Student: The target is an unannotated bacterial protein: MSELDITVKDVSGAQRQEVTVPGNAAALKIIAALVNQMNLPVNSPDNTPMSYKFHHEETGRQIKDEMTLLEAGVSNGDSLRLVPEIVAG

The starting nanobody, numbered sequentially along its chain, is: QVQLVESGGGSVQAGGSLRLSCAASGTSSLIFSYGWFRQAPGKEREGVAALVIYDGRTYYADSVKGRFTVSLDNAKNTVYLQMNSLKPEDTALYYCAAITGDTDGPLDRNSVDYWGQGTQVTVSA

Tutor: All structures and outcomes here are computed, not measured, so real binding may differ.

Student: What does p.Leu30Phe do in the binder's CDR1 loop?

Tutor: Predicted affinity falls sharply, so the starting design remains the baseline. Binder Leu30 nestles against target Val21, Ile30, Ala33, Leu34 and Gln37, and shares a backbone hydrogen bond with target Thr20. With phenylalanine, no reliable binding arrangement emerges. The rigid ring may fit this largely hydrophobic patch poorly.

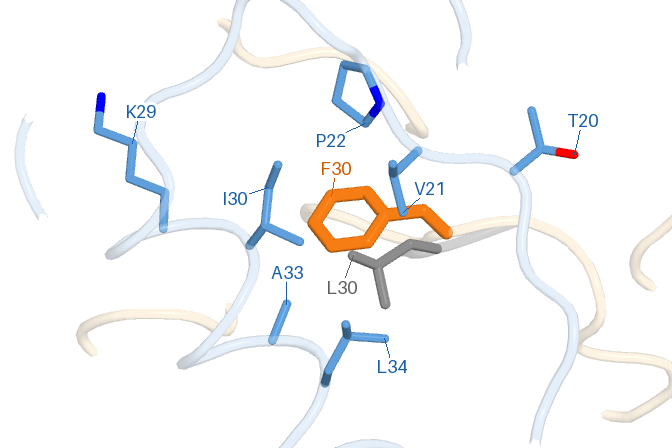
Binder p.Leu30Phe, with the old side chain gray, the new one orange, and target residues including Val21, Ile30 and Leu34 blue. Each close-up shows one of several predicted models, with close polar atoms joined by dashes; only those that persist from model to model count as bonds in the text.

Student: And p.Ile31Pro, next door?

Tutor: It is predicted to be beneficial and becomes the baseline. Either residue only grazes target Ala33 and Gln37. Binder Phe32 gains contact with target Ala33, while binder Leu30 loses its hydrogen bond to target Thr20 and its contact with target Ile30. Proline may stiffen the loop usefully, but these contacts alone don't explain the gain.

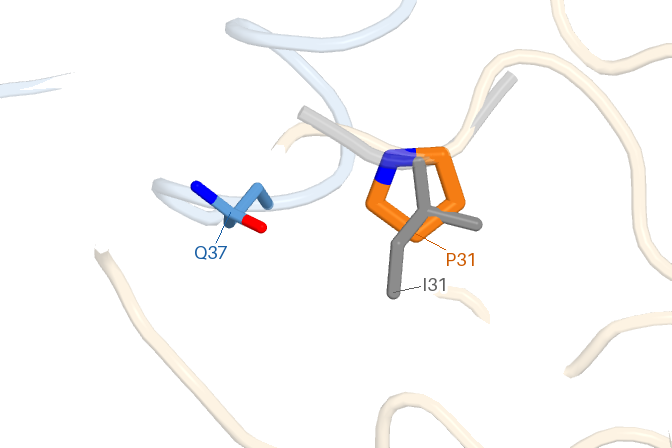
Binder p.Ile31Pro beside target Gln37.

Student: How does p.Thr27Leu/p.Ser29Gln fare in the same loop?

Tutor: This variant is expected to be a much weaker binder and is dropped. Binder Thr27 has a backbone-mediated hydrogen bond to target Gln17, and binder Ser29 brushes target Gln37. With both enlarged, the nanobody's placement becomes uncertain. Either change could be responsible.

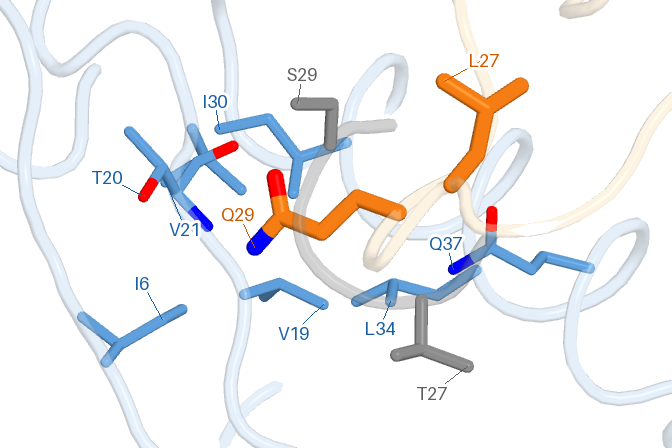
Binder p.Thr27Leu/p.Ser29Gln overlaid on the earlier pose, near target Val19, Thr20 and Gln37.

Student: What about p.Phe32Trp?

Tutor: The predicted effect is strongly negative. In CDR1, Phe32 rests against target Pro22, Ala25, Lys29, Ile30 and Ala33, whereas tryptophan yields no dependable complex. Its double ring is probably too bulky here, and the baseline stands.

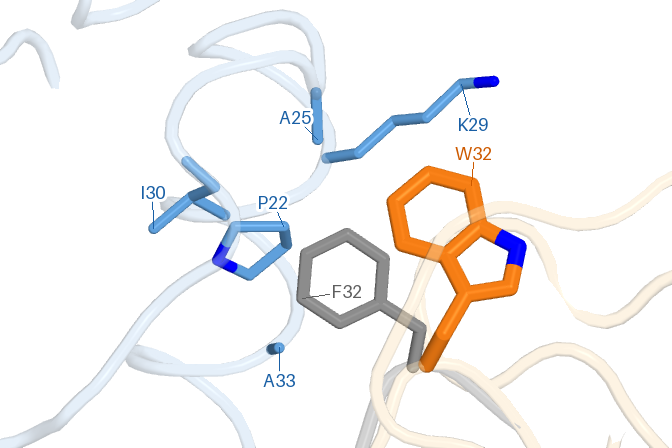
Binder p.Phe32Trp overlaid on the earlier pose, among target Pro22, Ala25 and Lys29.

Student: What happens with p.Leu30Tyr?

Tutor: Predicted affinity is far lower, so leucine stays. In the baseline it touches target Val21, Ala33, Leu34 and Gln37, while the tyrosine variant cannot be placed reliably. As with phenylalanine, the ring's shape may be the trouble, and burying a hydroxyl could add a cost.

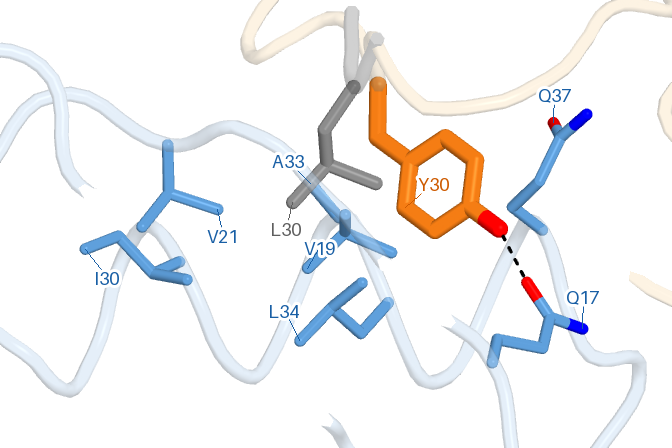
Binder p.Leu30Tyr with target Val21, Ala33, Leu34 and Gln37.

Student: And p.Ser28Gly, also in CDR1?

Tutor: Predicted affinity rises, and Gly28 joins Pro31 in the baseline. Serine and glycine make the same backbone-to-backbone hydrogen bond with target Thr20, so no new contact accounts for the result. Glycine allows more backbone angles and may let the loop hold that bond with less strain.

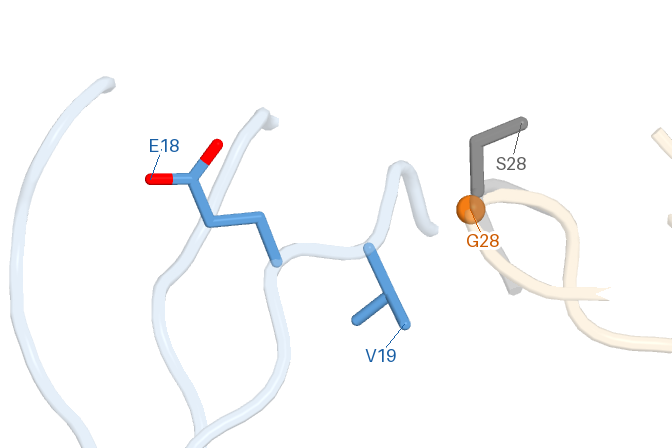
Binder p.Ser28Gly beside target Glu18 and Val19.

Student: In CDR2, what does p.Tyr54Ser do?

Tutor: It is predicted to be highly deleterious and is not kept. Binder Tyr54 lies against target Leu28 and Lys29, and serine leaves the binding mode unresolved. A broad ring can cover leucine and the hydrocarbon stem of lysine, which serine is probably too short to do.

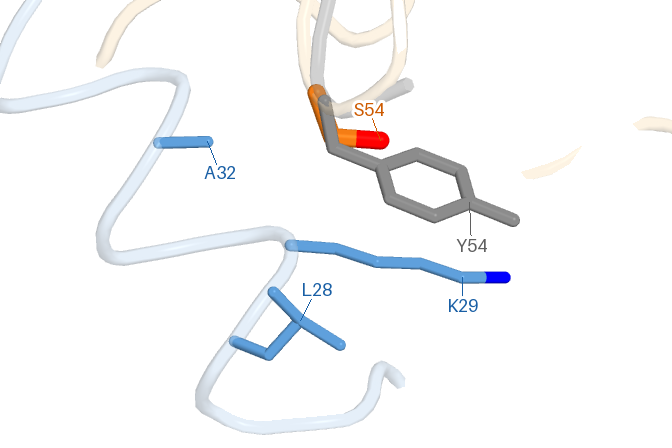
Binder p.Tyr54Ser overlaid on the earlier pose, near target Leu28, Lys29 and Ala32.

Student: How does the step with p.Tyr34Thr/p.Asp102Glu turn out?

Tutor: Predicted affinity falls steeply, leaving the baseline unchanged. Tyr34 in CDR1 only skims target Asn36, while Asp102 in CDR3 contacts target Ala25 and Lys29, forming a salt bridge with the lysine. The variant has no trustworthy placement. Glutamate keeps the charge but may misplace it, or losing tyrosine may unsettle the loop; this step cannot separate the two.

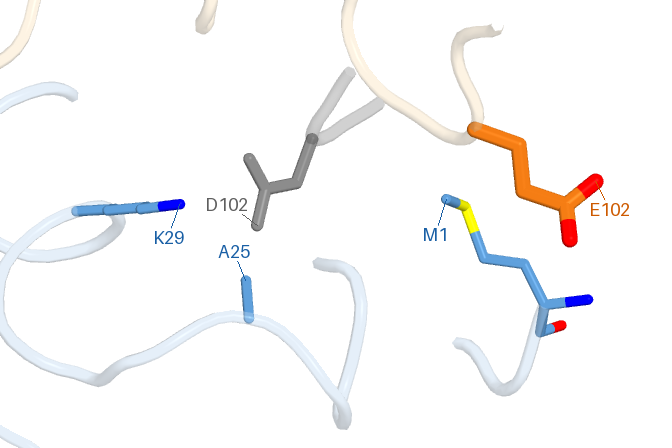
Binder p.Asp102Glu overlaid on the earlier pose, with target Met1, Ala25 and Lys29.

Student: What comes of p.Phe32Glu?

Tutor: The design is expected to be a far weaker binder, so it is set aside. The ring's contacts, including target Pro22, Ile30 and Ala33, give way to an uncertain arrangement. Although target Lys29 is close, this mostly nonpolar surface probably cannot repay the cost of stripping water from a carboxylate.

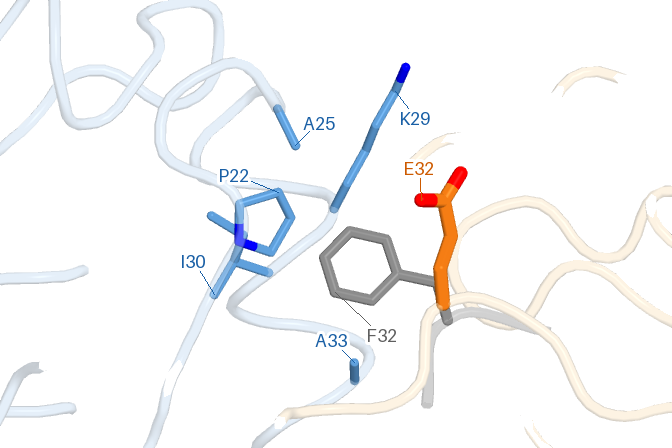
Binder p.Phe32Glu among target Pro22, Lys29, Ile30 and Ala33.

Student: And p.Leu30Val/p.Tyr54Glu?

Tutor: The predicted effect is markedly negative, and neither is retained. Binder Val30 keeps target Ala33 and Leu34 and picks up Val19, but loses Val21 and Gln37. Binder Glu54 still meets target Leu28 and Lys29 and adds Ala32. Framework Asn74 also loses a backbone-mediated hydrogen bond to target Asn39. Poorer hydrophobic coverage at either changed position could explain the result.

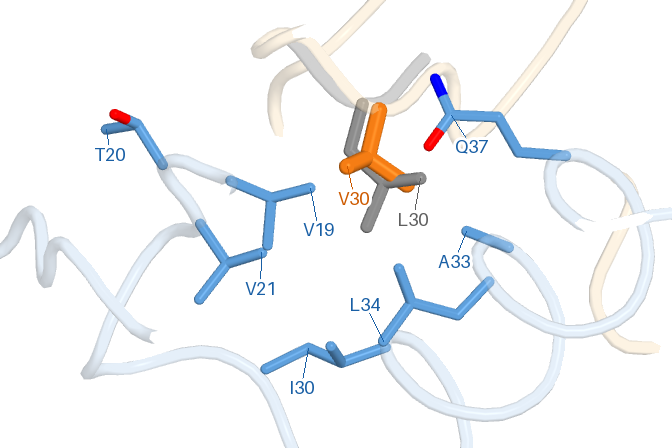
Binder p.Leu30Val with target Val19, Val21, Ala33 and Leu34.

Student: What does p.Leu30Ala give?

Tutor: Much lower predicted affinity, so the baseline holds. Alanine's methyl group presumably cannot span target Val21, Ala33, Leu34 and Gln37 as leucine does, and no convincing complex forms in the prediction. Both smaller and larger replacements fare badly, suggesting a close match to leucine's shape.

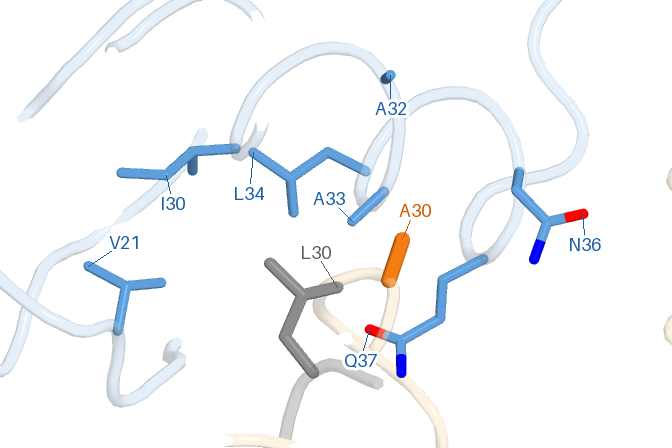
Binder p.Leu30Ala overlaid on the earlier pose, near target Val21, Ala33 and Leu34.

Student: How about p.Phe32Val/p.Asp102Glu?

Tutor: The pair is predicted to be severely deleterious and is discarded. Binder Phe32 and Asp102 both touch target Ala25 and Lys29, and with both replaced the docking is unclear. Valine may be too short, or glutamate may distort the salt bridge. Glutamate also appears in the earlier unfavorable pair, but neither step isolates it.

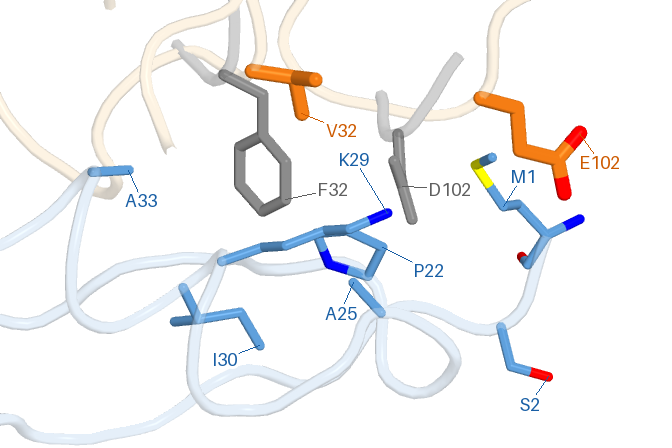
Binder p.Phe32Val/p.Asp102Glu overlaid on the earlier pose, with target Pro22, Ala25 and Lys29.

Student: What is the effect of p.Gly28Leu/p.Thr100Met?

Tutor: Predicted affinity falls a long way, so neither carries forward. Binder Gly28 bonds to the backbone of target Thr20, and Thr100 in CDR3 lightly touches target Pro22. The variant finds no well-defined position. Leucine may restrict CDR1, or methionine may disturb CDR3, but their shares are unknown.

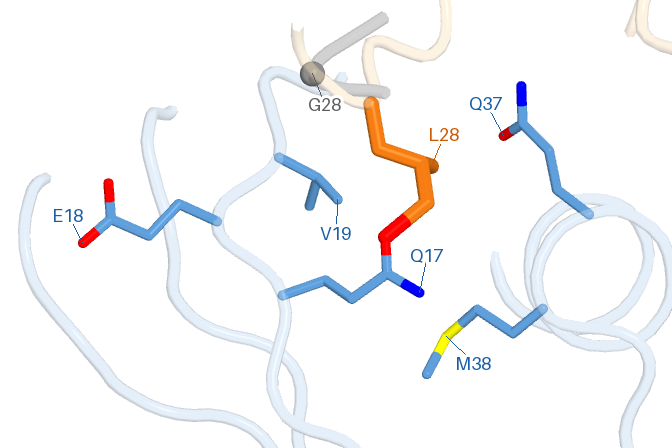
Binder p.Gly28Leu near target Gln17, Glu18, Val19 and Gln37.

Student: And p.Phe32Leu/p.Ser111Ala?

Tutor: This is expected to be a stronger binder, and both changes enter the baseline. Of phenylalanine's target contacts, binder Leu32 keeps only Pro22, but binder Leu30 regains target Ile30. Framework Asn74 loses its hydrogen bond to target Asn39. Position 111 in CDR3 has no consistent target contact before or after. A smaller hydrophobic residue at 32 may let Leu30 settle better, though neither change can be credited alone.

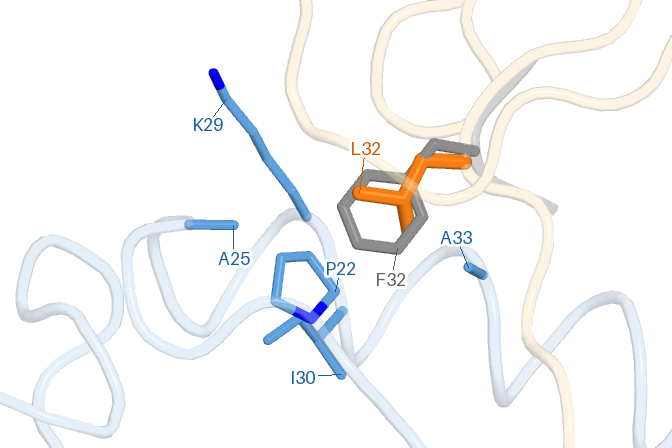
Binder p.Phe32Leu with target Pro22, Ala25, Lys29 and Ile30.

Student: What does p.Ser29Gly do?

Tutor: Its predicted effect is strongly negative, so serine stays. In this baseline, binder Ser29 has a backbone-mediated hydrogen bond to target Gln37. Glycine makes no lasting contact, the nanobody shifts, and binder Leu30 loses target Ile30. Extra flexibility here may loosen the neighboring leucine's fit.

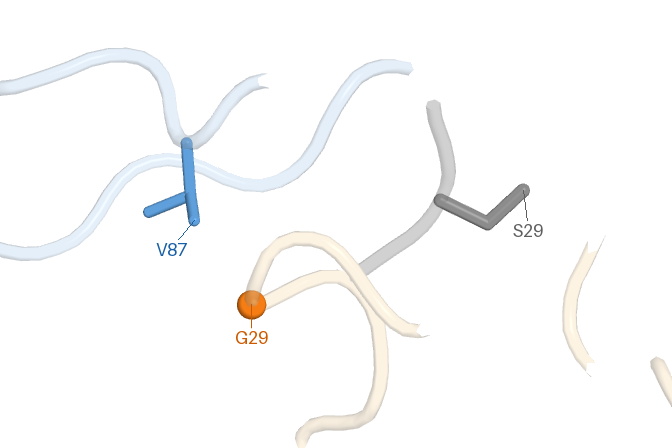
Binder p.Ser29Gly, with the old binder overlaid on the new pose and target Val87 drawn.

Student: And p.Thr100Ile in CDR3?

Tutor: Predicted affinity is much lower, and the baseline keeps threonine. Both residues only graze target Pro22. Binder Ile53 gains contact with target Ala32, but binder Leu32 comes away from target Pro22. The harm may therefore be indirect, through altered packing of CDR1.

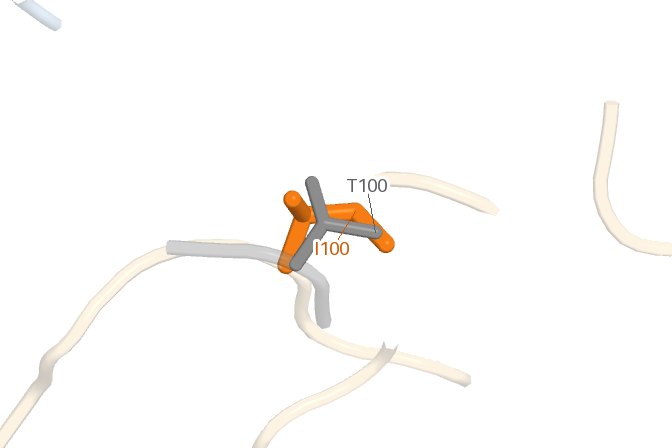
Binder p.Thr100Ile, with no target residue close enough to be drawn.

Student: Which design is best overall?

Tutor: The one carrying p.Ser28Gly/p.Ile31Pro/p.Phe32Leu/p.Ser111Ala. Its predicted affinity is far higher than the starting design's, and its interface is modelled with confidence. Its sequence is: QVQLVESGGGSVQAGGSLRLSCAASGTGSLPLSYGWFRQAPGKEREGVAALVIYDGRTYYADSVKGRFTVSLDNAKNTVYLQMNSLKPEDTALYYCAAITGDTDGPLDRNAVDYWGQGTQVTVSA

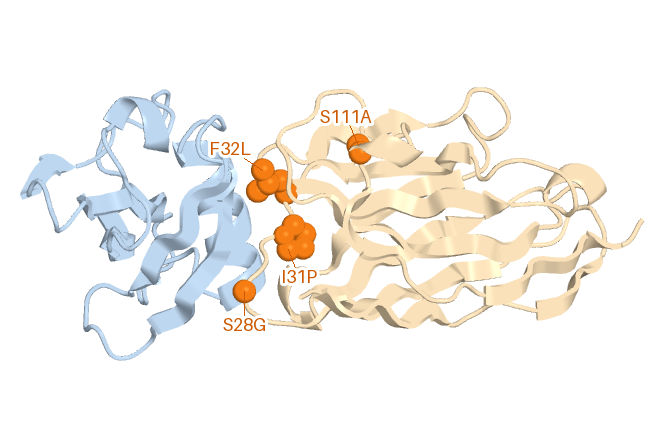
The final complex, with the target pale blue, the binder pale orange and side chains that differ from the start as orange spheres.

Student: So what does this target want from a binder?

Tutor: The predictions favor leucine at binder position 30, against target Val21, Ile30, Ala33, Leu34 and Gln37. Around it in CDR1, they favor Gly28 bonding to the backbone of target Thr20, Ser29 bonding to target Gln37, proline at 31, and a medium-sized hydrophobic residue at 32 against target Pro22. Leucine does best there, though it is seen only together with binder Ala111.

Elsewhere, the favored design keeps the ring of binder Tyr54 on target Leu28 and Lys29, and the short, acidic binder Asp102 paired with that lysine. Framework Asn74 rests against target Asn36, and framework Asn77 hydrogen-bonds to it, although neither is varied.

In the binder, the predictions argue against aromatic rings or alanine at 30, tryptophan or glutamate at 32, serine at 54, glycine at 29 and isoleucine at 100. Overall, they favor closely fitted hydrophobic side chains on a suitably shaped loop over added bulk.